# Mutating an antibody against emfourin

Our target was emfourin, a protealysin inhibitor from an unclassified Frankia: MRVELERSGGFAGLTLRAVLDTDQLPPDQARKTEAALNTIRWDDQPPSPKGADYYQYQLTVTDPTGRQRSTTLYEPQIPTTLRPLLHQLVARGQLSS

We started from this antibody Fv, numbered sequentially along each chain: VH: EVHLVESGGALVKPGGSLKLSCAASGFTFSWHFMSWVRQTPDKRLEWVATISAGGFSTYYPDSVKGQFTISRDNAKNTLYLQMSSLKSEDTAMYYCSILNNSDESYWGQGTSVTVSS VL: DVLMTQTPLSLPVSLGDQASISCKSSQSLLNSKGNNFLEWYLQKPGQSPKLLVYKASNRASGVPDRFSGSGSGTDFTLKISRVEAEDLGTYYCFQSLQLPEAFGGGTKLEIK

Backbone model:
Amino acid sequence: MRVELERSGGFAGLTLRAVLDTDQLPPDQARKTEAALNTIRWDDQPPSPKGADYYQYQLTVTDPTGRQRSTTLYEPQIPTTLRPLLHQLVARGQLSS
Amino acid sequence: EVHLVESGGALVKPGGSLKLSCAASGFTFSWHFMSWVRQTPDKRLEWVATISAGGFSTYYPDSVKGQFTISRDNAKNTLYLQMSSLKSEDTAMYYCSILNNSDESYWGQGTSVTVSS
Amino acid sequence: DVLMTQTPLSLPVSLGDQASISCKSSQSLLNSKGNNFLEWYLQKPGQSPKLLVYKASNRASGVPDRFSGSGSGTDFTLKISRVEAEDLGTYYCFQSLQLPEAFGGGTKLEIK
Repeated sequence: MRVELERSGGFAGLTLRAVLDTDQLPPDQARKTEAALNTIRWDDQPPSPKGADYYQYQLTVTDPTGRQRSTTLYEPQIPTTLRPLLHQLVARGQLSS
Repeated sequence: EVHLVESGGALVKPGGSLKLSCAASGFTFSWHFMSWVRQTPDKRLEWVATISAGGFSTYYPDSVKGQFTISRDNAKNTLYLQMSSLKSEDTAMYYCSILNNSDESYWGQGTSVTVSS
Repeated sequence: DVLMTQTPLSLPVSLGDQASISCKSSQSLLNSKGNNFLEWYLQKPGQSPKLLVYKASNRASGVPDRFSGSGSGTDFTLKISRVEAEDLGTYYCFQSLQLPEAFGGGTKLEIK
């Protein structure tokens, strides 16, 4: 499956974009990534926090059949189980303005 | 009403360490990037650290990278700056701040750090 | 790194004068959406800095109309149409487009 991240907001006017294809990972890492993604409530978007300056993380997952799921996570609300995946994606990311 | 109150500034010897704190109130602390900015005796302002709202990302200029560590405890509404290997060039007033390019910015009153023999 | 150059370093004025402060950056502060990541701050004697202008030309909340920011790209100006005693202090420009973020060297507005 293909995992795409767009991180926006924050103190610099920069957007970070990253892509991870789980077919390119060792099998153990691919399983851990899929398990973390399965903890996401893809149909349940929390309300945007008011009057704040924080990163937002848009995740899009495309399965092998081409079906897509996406969610927006606000940094103050990110579950602990997703932190390792987001750190990995951020480390692979490229900045643009 | 937004309040930022810095503490922990002291006189330290070169090579020493110091941890600054900033107590925040009057806003949702966990929803904001937080920064440390210092003002040297010649009145120049220097950005020295920023941390994202959830603590996921930290940023430093090369002048203090590896020397300073910014951290936060969102349960205690507190921002920290751990300083090590202090030099005379680190002598400054240290401000806790919400910096950004929107219509609001907040600064504390500062805490003084002096590095002298 | 983006270098921020303010001129003049000191600006003596009489109350009621117009004042003009320049800030130049070594690289463009304009992002792809057309926003300039340039702010102006005032630090009055004995106080911490306070925001006056953001995105080059927008006045912050509670800032009087006599303050106006202008410019784009690398050249920016802060104007005070009628200087009042409460306007005295040191003015700083600040760029937030690129890391490291950086302040200008400051302009001290003072009475002749």

Every structure and outcome here was predicted by computation, and none was measured.

## Heavy Ser52 to Thr

Heavy Ser52, in CDR-H2, lay against the target's Tyr55 and hydrogen-bonded to its Glu75. Placing threonine there shifted predicted binding unfavorably. The mutant had no reliable pose, so we could only suspect that the added methyl group lacked room.

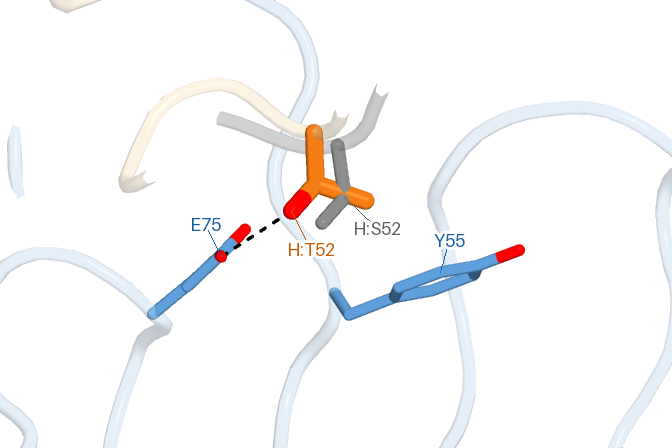
Heavy Ser52 to Thr near Tyr55 and Glu75, with the old side chain gray, the new one orange and target residues blue. Dashes in these pictures mark polar contacts in a single prediction; the text counts only contacts that most of the models share.

## Heavy Ser52 to Thr and Gly54 to Gln

This mutant paired that threonine with glutamine at heavy Gly54, whose backbone hydrogen-bonded to target Glu75. We computed weaker binding, and the pose was uncertain. Since threonine had already cost something alone, we learned little about glutamine.

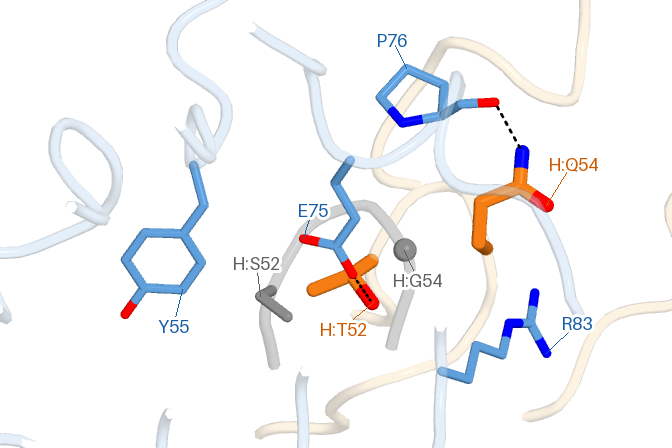
Heavy Ser52 to Thr and Gly54 to Gln near target Tyr55, Glu75 and Pro76.

## Heavy Ser52 to Lys

Lysine offered a positive charge where serine had bonded to target Glu75. Compared with the parent, our best design so far, it was predicted to reduce affinity. No trustworthy pose emerged; perhaps the side chain was too long.

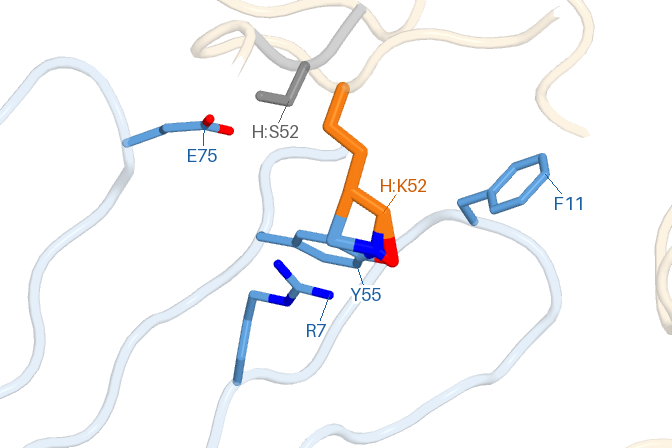
Heavy Ser52 to Lys near target Tyr55 and Glu75.

## Heavy Phe33 to Ile

Heavy Phe33, in CDR-H1, touched target Gly10, Phe11, Asp53, Tyr54 and Tyr55, and shared a backbone hydrogen bond with Asp53. The isoleucine mutant underperformed the parent in prediction. It could not be placed with confidence, but a branched side chain plausibly covered this patch less well than a flat ring.

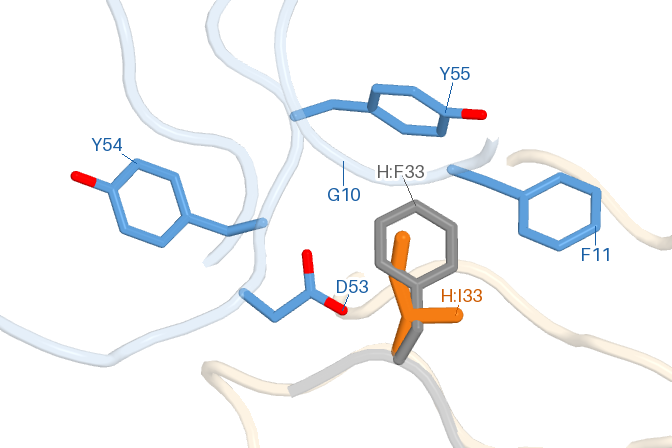
Heavy Phe33 to Ile near target Phe11, Asp53, Tyr54 and Tyr55.

## Heavy Ser52 to Ile and Gly54 to Lys

Here we changed two heavy residues that both hydrogen-bonded to target Glu75. What followed for modelled binding was impairment. With two mutations and no dependable pose, we could not divide the blame.

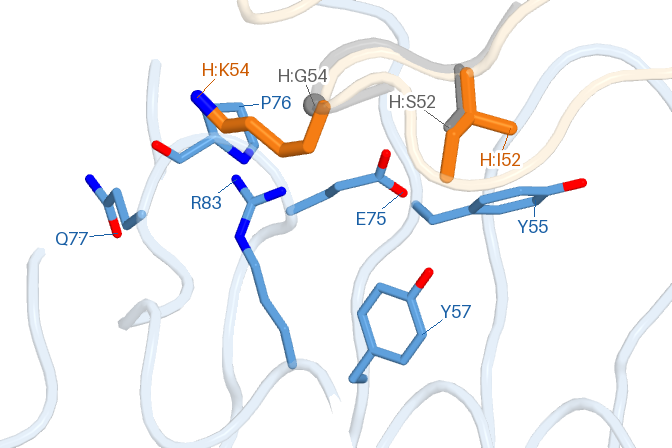
Heavy Ser52 to Ile and Gly54 to Lys, laid onto the parent's pose near target Tyr55, Glu75 and Pro76.

## Heavy Ser52 to Tyr

Tyrosine kept a hydroxyl at the position touching target Tyr55 and Glu75, but mounted it on a large ring. In silico, affinity declined relative to the parent. The pose was again unresolved, though crowding would fit every replacement so far at this position.

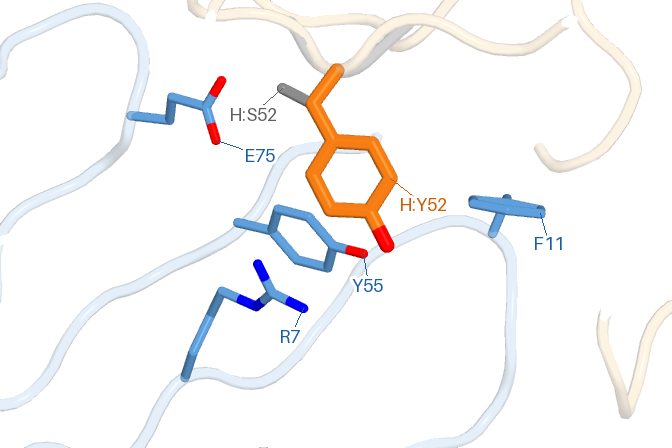
Heavy Ser52 to Tyr, laid onto the parent's pose near target Tyr55 and Glu75.

## Heavy Phe33 to Trp

This mutation enlarged the ring that met target Phe11, Tyr54 and Tyr55. It moved predicted binding in an unfavorable direction, and no convincing pose was found. Taken with isoleucine, it suggested that the site suited phenylalanine's particular size and shape.

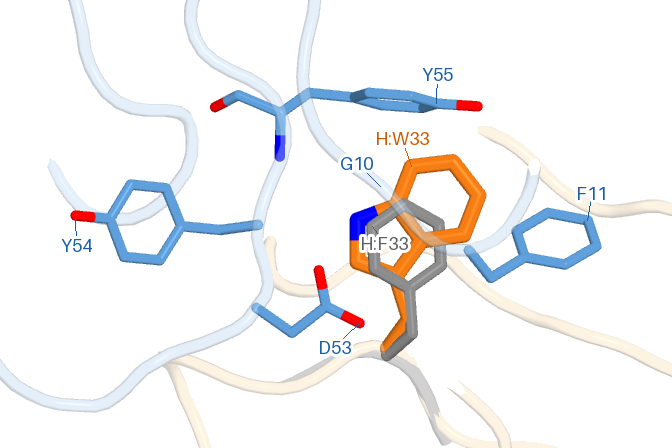
Heavy Phe33 to Trp, laid onto the parent's pose near target Phe11, Tyr54 and Tyr55.

## Heavy Trp31 to Tyr and Ser57 to Glu

Heavy Trp31, in CDR-H1, rested on target Pro49, Tyr54 and Pro76, with a backbone hydrogen bond to Asp53. Heavy Ser57, in CDR-H2, hydrogen-bonded to target Arg7. For the double mutant we computed much tighter binding, and it became the parent.

Tyr31 kept Pro49 and the backbone bond, trading Tyr54 and Pro76 for target Gly51 and Ala52. Glu57 formed a salt bridge with target Arg7, hydrogen-bonded to Tyr57 and packed against Tyr55 and Val90. Charge pairing was an attractive explanation, but neither mutation had been tested alone.

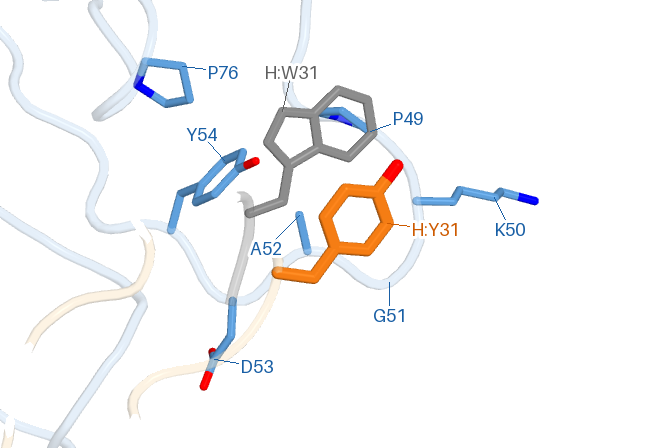
Heavy Trp31 to Tyr near target Pro49, Gly51, Ala52 and Asp53.

## Heavy Glu57 to Val

Valine replaced the glutamate that reached target Arg7, Tyr55, Tyr57 and Val90. It was predicted to lower affinity. Of those partners only Tyr55 remained, suggesting that glutamate's charge and reach both mattered.

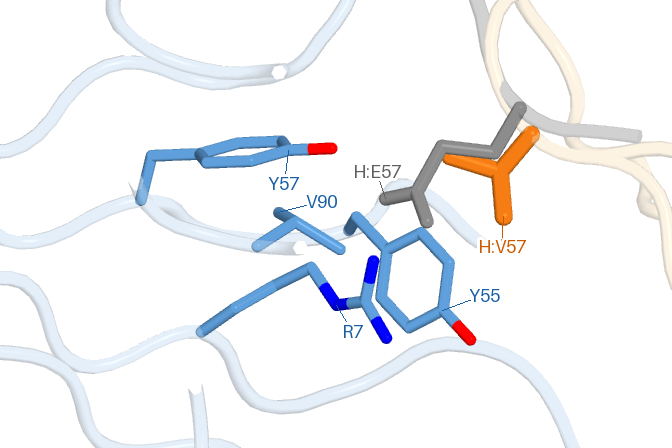
Heavy Glu57 to Val near target Arg7, Tyr55, Tyr57 and Val90.

## Heavy Gly54 to Gln

Glutamine now came alone to heavy Gly54, which held target Glu75 through its backbone. This mutant outperformed the parent in the calculations and was carried forward. Gln54 kept the bond and added packing against target Glu75 and Pro76, probably by covering surface that glycine had left bare.

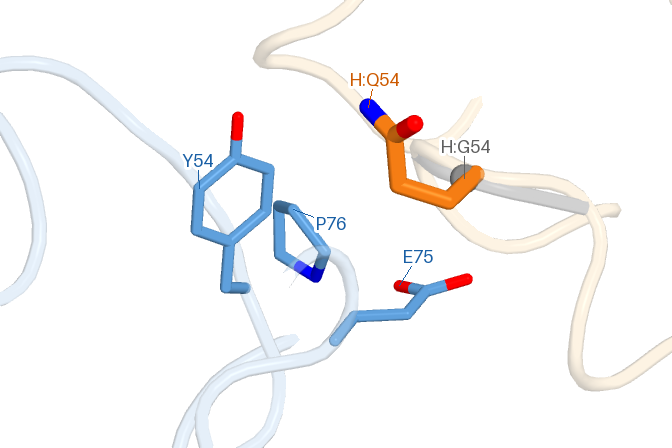
Heavy Gly54 to Gln near target Glu75 and Pro76.

## Heavy Ser52 to Asn and Tyr59 to Val

Heavy Ser52 was bonded to target Glu75. Heavy Tyr59, also in CDR-H2, hydrogen-bonded to target Arg7 and Tyr55 and leaned on Phe11 and Tyr55. Changing both severely impaired predicted binding.

Asn52 still bonded to Glu75, but Val59 retained only Phe11, and heavy Gly55 lost its backbone bond to Glu75. Lost polar contacts and a disturbed loop may both have contributed.

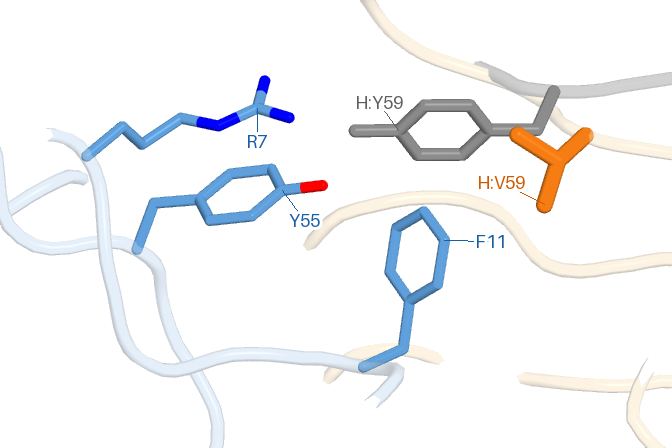
Heavy Tyr59 to Val near target Arg7, Phe11 and Tyr55.

## Light Leu97 to Asp

In the parent, light Leu97 of CDR-L3 sat against target Gly13 and Leu14. With aspartate there, computed affinity fell. The new residue only grazed target Ala12, Gly13 and Leu14, a nonpolar loop that presumably offered little to a charged group.

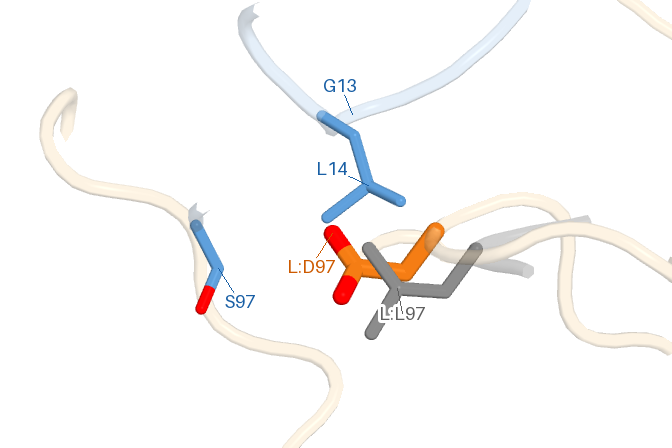
Light Leu97 to Asp near target Gly13 and Leu14.

## Heavy Tyr59 to His

Histidine put a smaller polar ring where tyrosine met target Arg7, Phe11 and Tyr55. It shifted predicted binding favorably, giving us a new parent. His59 kept the Phe11 contact and the Tyr55 hydrogen bond but lost Arg7, while heavy Ser52 regained packing on Tyr55. The smaller ring may have let the loop settle, although the contacts did not clearly explain the gain.

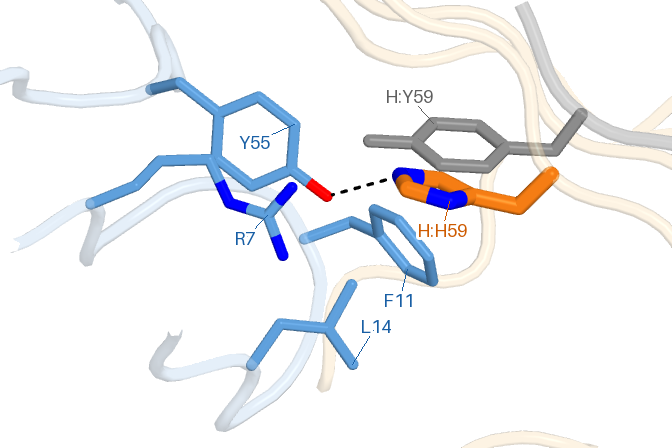
Heavy Tyr59 to His near target Arg7, Phe11 and Tyr55.

## Heavy Tyr31 to Trp and His59 to Tyr

This mutant restored two starting residues. Heavy Tyr31 had been touching target Pro49, Ala52 and Asp53, and heavy His59 had been touching Phe11 and Tyr55. We computed far weaker binding, with no reliable pose. Tyrosine at 59 was already less favored than histidine; tryptophan may have added to the loss, but its share was not isolated.

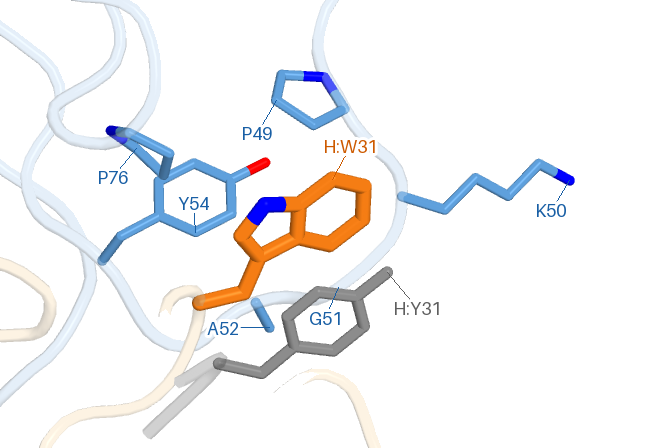
Heavy Tyr31 to Trp near target Pro49, Ala52 and Tyr54.

## Heavy Asn100 to Arg

Heavy Asn100, in CDR-H3, only brushed target Asp53. Arginine was predicted to leave affinity about the same, so we kept the parent. It did form a salt bridge with Asp53, but the cost of pulling both charges away from water may have cancelled the benefit.

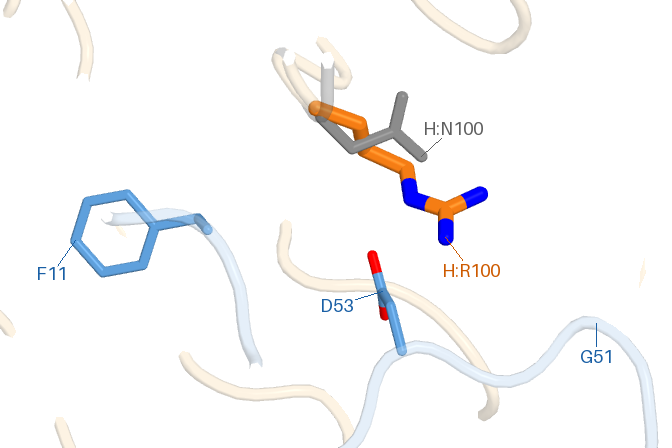
Heavy Asn100 to Arg near target Asp53.

## Heavy Asn100 to Tyr

Tyrosine took the same position, at the fringe of target Asp53. In prediction this mutant performed like the parent, which we retained. The ring made no lasting target contact, suggesting that this position contributed little.

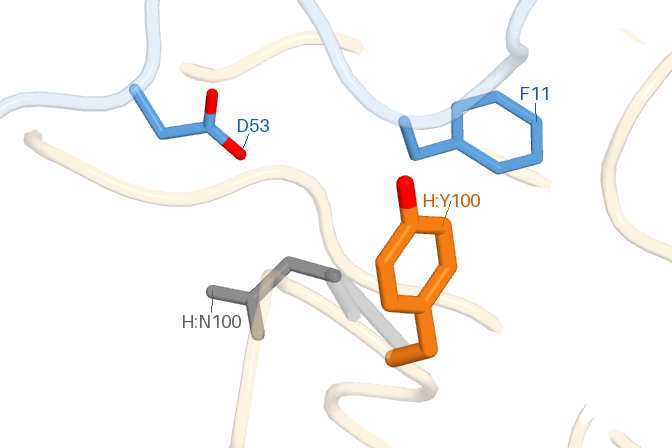
Heavy Asn100 to Tyr near target Phe11 and Asp53.

## What the predictions favored

The best design carried four heavy-chain mutations: Trp31 to Tyr, Gly54 to Gln, Ser57 to Glu and Tyr59 to His. Its interface was confidently modelled, and its predicted binding was far better than at the start.

Its sequence was: VH: EVHLVESGGALVKPGGSLKLSCAASGFTFSYHFMSWVRQTPDKRLEWVATISAQGFETHYPDSVKGQFTISRDNAKNTLYLQMSSLKSEDTAMYYCSILNNSDESYWGQGTSVTVSS VL: DVLMTQTPLSLPVSLGDQASISCKSSQSLLNSKGNNFLEWYLQKPGQSPKLLVYKASNRASGVPDRFSGSGSGTDFTLKISRVEAEDLGTYYCFQSLQLPEAFGGGTKLEIK

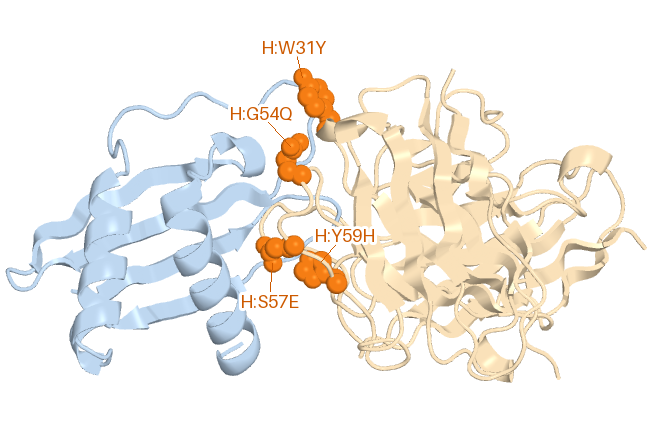
The final complex, with the target pale blue, the binder pale orange and side chains that differ from the start as orange spheres.

So what did emfourin want? The predictions favored an interface led by CDR-H2: a small serine at heavy 52, glutamine at 54 against target Glu75 and Pro76, a long acidic side chain at 57 for target Arg7, and a compact polar ring at 59 for target Phe11 and Tyr55. The loop's backbone also held Glu75, while heavy Phe56, never mutated, packed against target Tyr57, Ile78, Arg83, Leu86 and His87.

Around that core, they favored phenylalanine at heavy 33 and nonpolar leucine at light 97, beside target Gly13. Tyrosine at heavy 31 belonged to the best design, though its own contribution stayed uncertain.

They argued against enlarging heavy Ser52, reshaping heavy Phe33, putting a short nonpolar residue at heavy 57 or placing an acid at light 97. At heavy 100, even a new salt bridge brought no predicted gain.